Researcher: The target is a bacterial DUF2442 domain-containing protein: MDYIPVVIDATYLSDYKIKIIFDNGEKKIADCYKWLQGDIFEPLKSLDYFKKFFVDGWSISWPNGADISPEALYEESELSE

The starting antibody Fv, numbered sequentially along each chain, is: VH: EVQLVESGGGLIQPGGSLRLSCAASGLTFEYSYMSWVRQAPGKGLEWVSVIYVNGKTYYADSVKGRFTISRDNSKNTLYLQMNSLRAEDTAVYYCARHQNGESSWGQGTLVTVSS VL: DIQMTQSPSSLSASVGDRVTITCQASQDIRGLRNWYQQKPGKAPKLLIYDDDILQTGVPSRFSGSGSGTDFTFTISSLQPEDIATYYCQQRTLSSHTFGQGTRLEIK

This is the structural model for those sequences.
């Protein structure tokens, strides 16, 4: 069984980038702009709204119900170190 | 400005129960993960429990089975139900809120468990 | 639970000294590793987030670093207002364990 990612914390960096800390100890920088497609993600193009993300105990989410799966964050983000 | 105010502390006999409350203001309570941390007089900090936005909860081994963390988002309030209290549970209890790399703490409420 | 060993438990130093405090976790899971300052009668204050990120308003004389199961906290030049107890913390999904604390005093 491969690692099943879970996000334990996240911090805003700049633009559409969020630093993600996973429960296996890995840290990655997610450039979220590539995922901001579709109606539910349109509000996130405003950086003021984008910064309202939160860790829900599994991944990151926004108040309007938008979320990004922990697998997508893990596989498509760059290592931070 | 984020403010957290704990209440419900007091003097209780061993075996008794208390419920602590932590009222939050100046934040979007429902999007933060929250924790309880205690400090016995003259001693260090001891993590007690955490509750995440998705409802998952975790406890330190020393309180598991006796304490229950919960939250009421409509009242912006975090709770700690403490049952089967022991002298070793005597401490100042702090609530803390965590989001976006920041942590905010209340000033604590004293629980004294003594005969 | 993860065990955190913080050393030293107390430390006396002169103004201007370099002070170093170390924490060691019982397991190499690395997690989110933080440093807190607590002054008497006050709630703890987060100083350093995630090994080395200073919180807003924290003077640059404070720094942190981490490697493997070890992470360290340094005051490059001790000031009188730095008298406090310092705590390390490691957060994982299921555990937010603190070290035992280091009481820092001025000689």
């Amino acid at each position: 069984m491969d690692y099943i990612p879970v996000v334990i914390d996240a911090t805003y960096l700049s633009d559409y980038k969020i630093k993600i800390i996973f429960d296996n100890g890995e840290k990655k920088i997610a450039d979220c702009y590539k995922w901001l497609q579709g109606d539910i993600f349109e509000p996130l193009k405003s950086l003021d709204y984008f910064k309202k993300f939160f860790v829900d105990g599994w991944s990151i989410s926004w108040p309007n119900g938008a979320d990004i799966s922990p697998e997508a964050l893990y596989e498509e983000s760059e290592l931070s170190e | 400005e984020v403010q957290l105010v704990e209440s419900g502390g007091g003097l209780i006999q061993p075996g008794g129960s208390l419920r602590l409350s932590c009222a939050a203001s100046g934040l979007t309570f429902e999007y933060s993960y929250m924790s309880w941390v205690r400090q016995a007089p003259g001693k260090g900090l001891e993590w007690v429990s955490v509750i995440y936005v998705n409802g998952k909860t975790y406890y330190a081994d020393s309180v598991k089975g006796r304490f229950t963390i919960s939250r009421d988002n409509s009242k912006n309030t975090l709770y700690l139900q403490m049952n089967s209290l022991r002298a070793e549970d005597t401490a100042v209890y702090y609530c803390a809120r965590h989001q976006n790399g920041e942590s905010s703490w209340g000033q604590g409420t004293l629980v004294t468990v003594s005969s | 639970d993860i065990q955190m060993t913080q050393s030293p438990s107390s430390l006396s130093a002169s103004v201007g000294d370099r002070v170093t405090i170390t924490c060691q976790a019982s397991q190499d899971i690395r997690g989110l590793r933080n440093w807190y300052q607590q002054k008497p009668g006050k709630a703890p204050k987060l100083l350093i987030y995630d090994d080395d990120i200073l919180q807003t308003g924290v003077p640059s004389r404070f720094s942190g670093s981490g490697s493997g199961t070890d992470f360290t906290f340094t005051i490059s030049s001790l000031q009188p207002e730095d008298i406090a107890t310092y705590y390390c913390q490691q957060r994982t999904l299921s555990s937010h364990t603190f070290g035992q604390g280091t009481r820092l005093e001025i000689k």

How does it sit?

Modeller: All structures and outcomes here are computed, not measured. Heavy-chain Tyr31, Tyr52, Val53 and Asn54 cover the target's Phe54–Gly57 loop, with Asn54 hydrogen-bonding to the backbone of Asp56. Heavy-chain Tyr33 and light-chain Tyr49 both hydrogen-bond to target Asp9. Light-chain Asp50 forms salt bridges with target Lys19 and Lys27, Asp51 also pairs with Lys27, and Leu93 rests on target Val6 and Ile8.

Researcher: What happens with heavy-chain Y31H/Y33D/K56F and light-chain D50E?

Modeller: That step is a large predicted loss. No reliable pose emerges, so the new contacts are unknown. Tyr31 had covered target Phe54 and Pro63, and an aspartate replacing Tyr33 could repel target Asp9, but the edits cannot be separated.

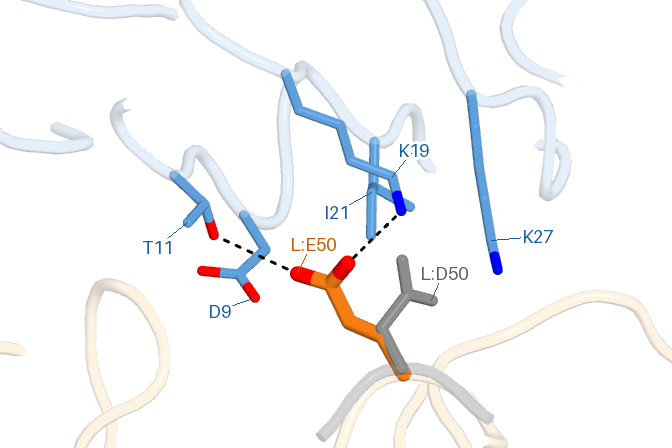
Light-chain D50E with target Asp9, Lys19 and Lys27, showing the old side chain in gray, the new in orange and target residues in blue. Dashes in these pictures mark polar contacts in a single prediction; a bond that most other predictions lack is treated as absent in the text.

Researcher: And heavy-chain V53Y with light-chain L93R?

Modeller: The pair scores far below the start, again without a dependable pose. Both replace compact hydrophobic contacts with larger side chains, at target Phe54 and Val6 respectively, but which matters is unclear.

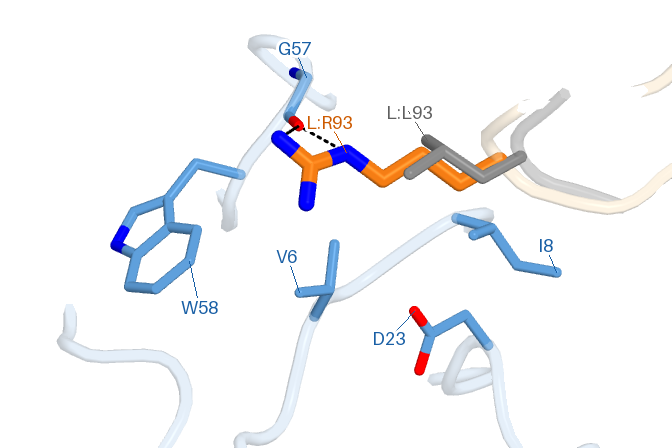
Light-chain L93R with target Val6, Ile8 and Asp23.

Researcher: What about heavy-chain Y52W with light-chain D50E?

Modeller: They are expected to hurt. Trp52 reaches beyond target Gly57 to Ile8 and Val55. Glu50 keeps the Lys19 bridge and hydrogen-bonds to Thr11, but loses Lys27 and approaches the like-charged Asp9. Both tyrosine hydrogen bonds to Asp9 vanish, as does heavy-chain Asn100's bond to the target Tyr12 backbone. The longer acid may disturb this polar network.

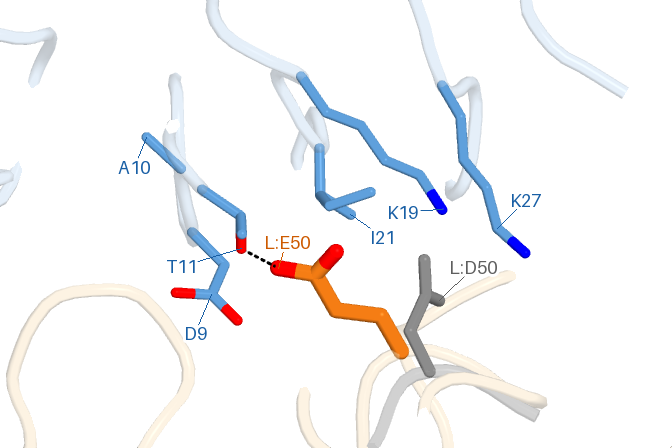
Light-chain D50E with target Asp9, Thr11, Lys19 and Lys27.

Researcher: How does heavy-chain V53Y fare with light-chain G31A/T92S/L93F?

Modeller: It is less likely to bind, by the model. Tyr53 meets the same target residues as valine, while Ala31 and Ser92 only graze target Ile8. Phe93 keeps Val6 but trades Ile8 for Asp23, plausibly a poorer partner for a nonpolar ring.

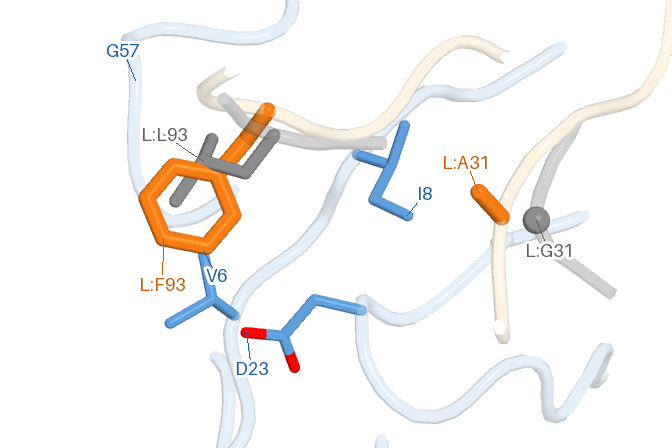
Light-chain L93F/G31A with target Val6, Ile8 and Asp23.

Researcher: What does light-chain D51E do alone?

Modeller: It is a predicted gain and becomes the running best. The salt bridge to target Lys27 persists, and light-chain Leu93 gains a backbone hydrogen bond to target Asp23. Glutamate's extra reach may let the light chain settle differently while keeping the charge pair.

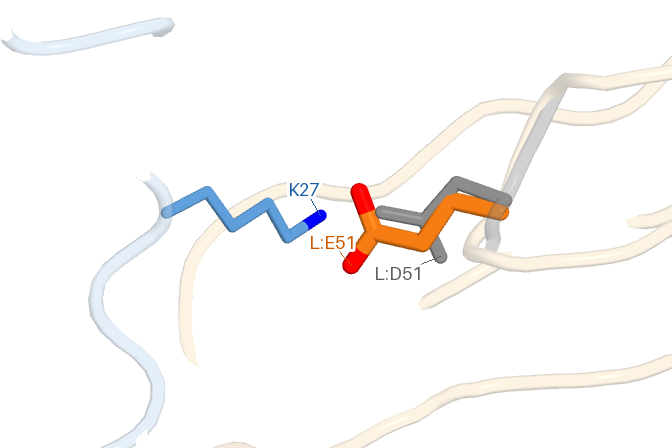
Light-chain D51E with target Lys27.

Researcher: And adding heavy-chain V53P and light-chain I29S?

Modeller: This is computed to be favorable, and both edits carry forward. Pro53 keeps target Phe54 and Asp56 and adds Val55, perhaps while stiffening CDR-H2. Ser29 gives up a faint touch on target Asp23, and light-chain Leu93 now reaches target Gly57. Neither edit can take sole credit.

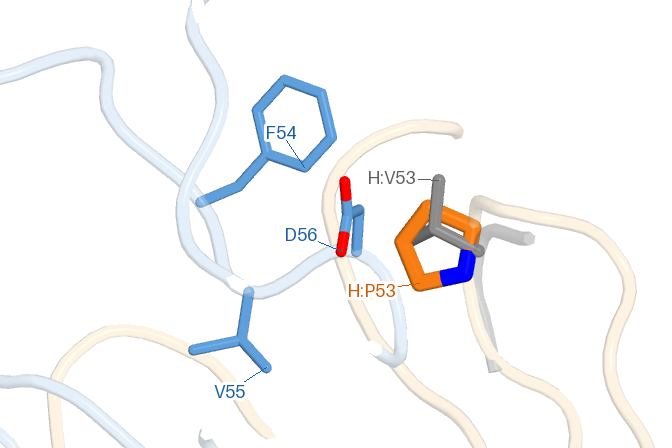
Heavy-chain V53P with target Phe54, Val55 and Asp56.

Researcher: What comes of light-chain E51T/L93R?

Modeller: It scores far below the running best. Neutral Thr51 cannot form the salt bridge to target Lys27. Arg93 retains only Val6, losing Ile8, Gly57 and the backbone bond to Asp23. A new bridge from light-chain Arg91 to target Asp9 apparently does not compensate.

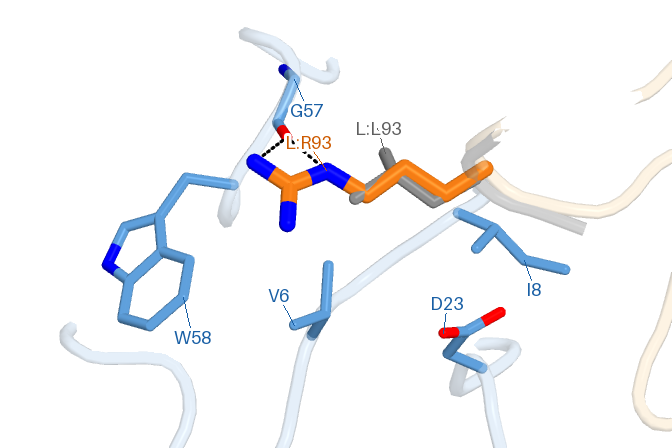
Light-chain L93R with target Val6, Ile8, Asp23 and Gly57.

Researcher: How about heavy-chain P53T with light-chain G31F/L54R/L93Y?

Modeller: That is expected to hurt badly. Thr53 hydrogen-bonds to the target Asp56 backbone but loses Val55. Phe31 lies against polar target Asp23 and Asn24, and Arg54 finds no lasting contact. Tyr93 swaps the Asp23 hydrogen bond for one to the Gly57 backbone, and light-chain Glu51 loses Lys27. The added bulk may shift the light chain.

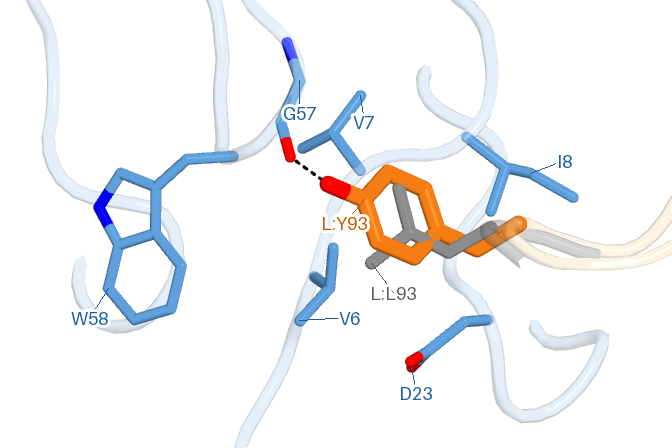
Light-chain L93Y with target Val6, Ile8, Asp23 and Gly57.

Researcher: What about heavy-chain M34S/Y52F with light-chain R30T/L93R?

Modeller: The combination is more likely to bind, by the model, and becomes the running best. Phe52 adds target Asp56 to its Gly57 contact, Thr30 settles against Asn24, and Ser34 stays off the interface. Arg93 gives up Ile8 and Gly57 but keeps Val6 and now forms a salt bridge with Asp23. Heavy-chain Gln99 gains a hydrogen bond to the target Phe53 backbone, though light-chain Glu51 loses Lys27. Arginine at 93 also appears in two losing steps, so its value probably depends on its neighbours.

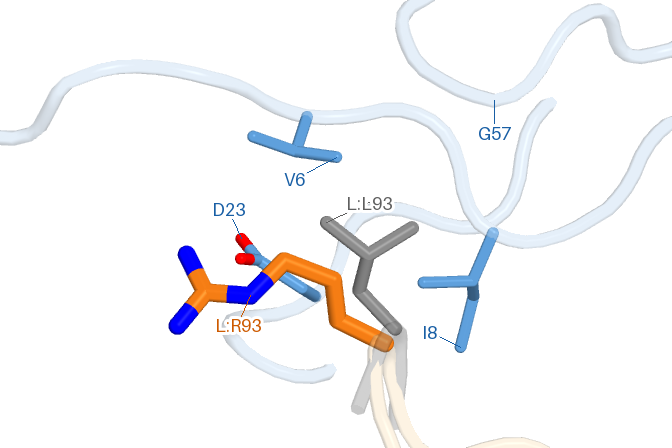
Light-chain L93R with target Val6, Ile8 and Asp23.

Researcher: And heavy-chain P53V/Q99K?

Modeller: The predicted loss is large. Val53 keeps proline's partners, but Lys99 loses the backbone bond to target Phe53 and merely skims that area, including the like-charged Lys52. Heavy-chain Tyr33, Phe52 and Asn54 each lose a contact along target Val55–Gly57, suggesting a looser hold on that loop, even though the light-chain Glu51 bridge returns.

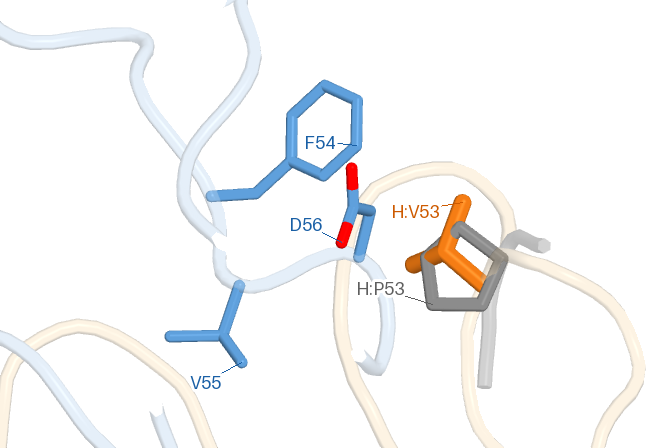
Heavy-chain P53V with target Phe54, Val55 and Asp56.

Researcher: What happens with heavy-chain Y31A/Y33E and light-chain Y49R/T92V?

Modeller: They are computed to be strongly unfavorable, with no trustworthy pose. The step removes the ring on target Phe54 and Pro63 and both tyrosines bonded to Asp9. Arginine could in principle pair with Asp9, but glutamate could repel it.

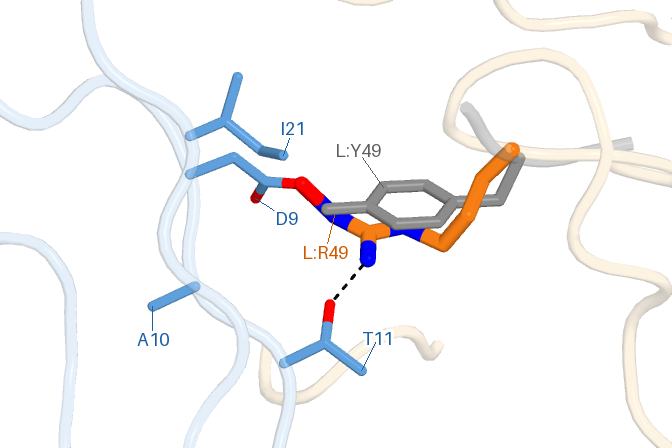
Light-chain Y49R with target Asp9, Thr11 and Ile21.

Researcher: And heavy-chain F52M with light-chain Y49W?

Modeller: That scores far below the running best. Met52 loses target Asp56. Trp49 keeps the Asp9 hydrogen bond and spreads onto Ala10, Lys19 and Ile21, and CDR-H3 gains backbone bonds. However, light-chain Asp50 loses target Ile21, light-chain Arg93 loses Val6, and heavy-chain Tyr33 loses Val55. The larger ring may displace its neighbours.

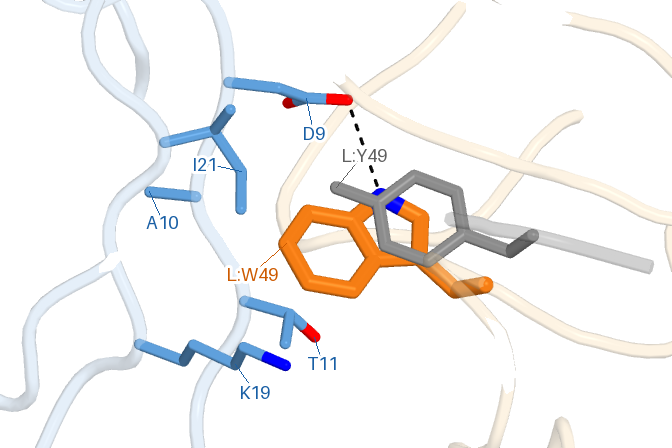
Light-chain Y49W with target Asp9, Ala10, Thr11, Lys19 and Ile21.

Researcher: What of heavy-chain F52W with light-chain T30R/R91L/R93I?

Modeller: It is a predicted loss. Trp52, Leu91 and Ile93 all pack against target Ile8, but the Asp23 salt bridge gives way to a backbone hydrogen bond, and Arg30 only brushes target Asn24 and Gly25. Heavy-chain Gln99 also loses its bond to target Phe53. The extra hydrophobic contact seems not to repay these polar losses.

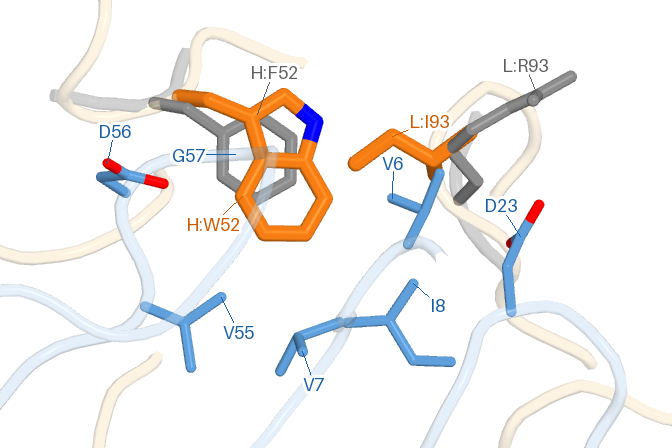
Light-chain R93I and heavy-chain F52W with target Val6, Ile8, Asp23 and Gly57.

Researcher: How do heavy-chain E30D and light-chain I53Y fare?

Modeller: They are much less likely to bind, by the model. Glancing contacts with target Phe54 and Lys19, respectively, disappear, while light-chain Glu51 regains Lys27. These small changes do not explain so large a drop.

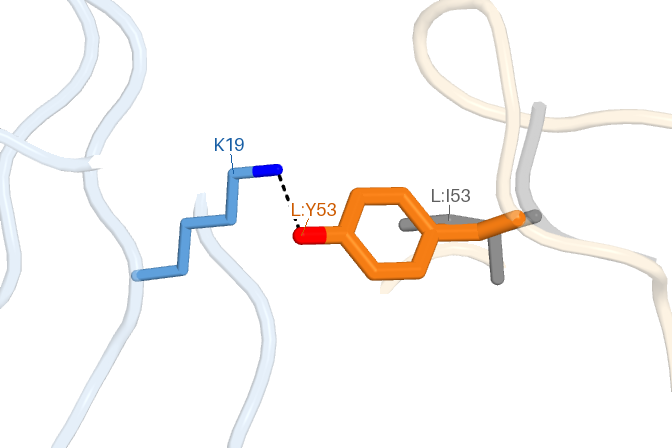
Light-chain I53Y with target Lys19.

Researcher: And heavy-chain Y31M/N54H/N100L with light-chain G31L?

Modeller: This step is expected to hurt greatly, and the pose is too uncertain to read. Asn54 and Asn100 had bonded to the target backbone at Asp56 and Tyr12. Replacing both, along with the Tyr31 ring, plausibly removes several anchors at once.

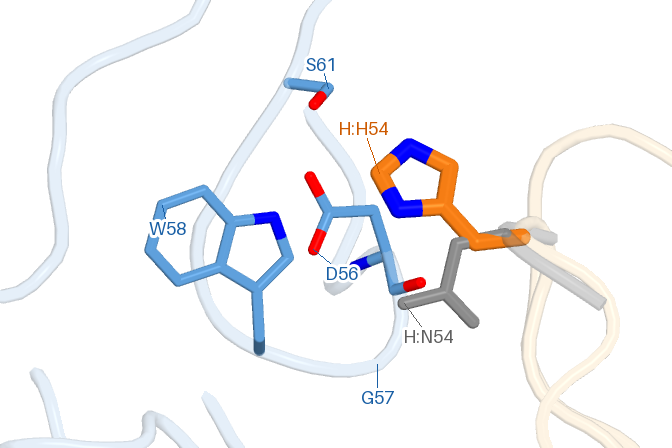
Heavy-chain N54H with target Asp56, Gly57 and Trp58.

Researcher: Which design is best overall?

Modeller: The one carrying heavy-chain M34S/Y52F/V53P and light-chain I29S/R30T/D51E/L93R. It scores far above the start, with a confidently predicted interface.

Its sequence is: VH: EVQLVESGGGLIQPGGSLRLSCAASGLTFEYSYSSWVRQAPGKGLEWVSVIFPNGKTYYADSVKGRFTISRDNSKNTLYLQMNSLRAEDTAVYYCARHQNGESSWGQGTLVTVSS VL: DIQMTQSPSSLSASVGDRVTITCQASQDSTGLRNWYQQKPGKAPKLLIYDEDILQTGVPSRFSGSGSGTDFTFTISSLQPEDIATYYCQQRTRSSHTFGQGTRLEIK

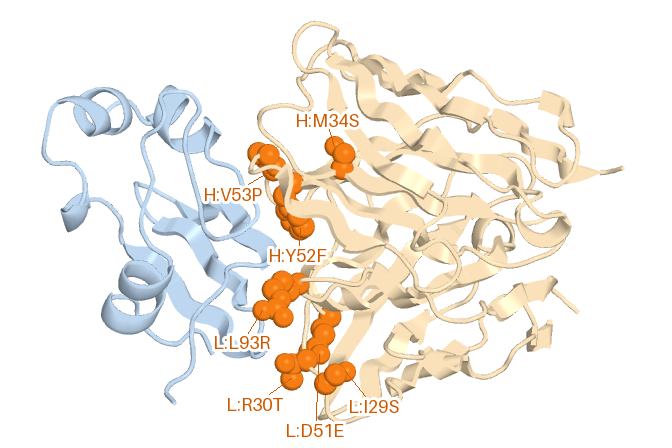
The final complex, with the target pale blue, the binder pale orange and side chains that differ from the start as orange spheres.

Researcher: So what does this target want from a binder?

Modeller: The predictions favor a close fit on its Phe54–Gly57 loop, with aromatic rings at heavy-chain 31 and 52, compact proline at 53 and asparagine at 54 bonding to the backbone. Heavy-chain Gln99 and Asn100 add further backbone bonds. Target Asp9 suits two hydrogen-bonding tyrosines, heavy-chain 33 and light-chain 49, and target Lys19 and Lys27 suit a short acid at light-chain 50. Glutamate at light-chain 51 is the only edit favored in isolation, though its salt bridge comes and goes. Light-chain 93 should cover target Val6, with leucine or with an arginine placed to pair with Asp23.

Most edits come in groups, so the cautions are inferences: avoid acids facing target Asp9, tryptophan at heavy-chain 52 or light-chain 49, and extra bulk that costs existing hydrogen bonds or salt bridges.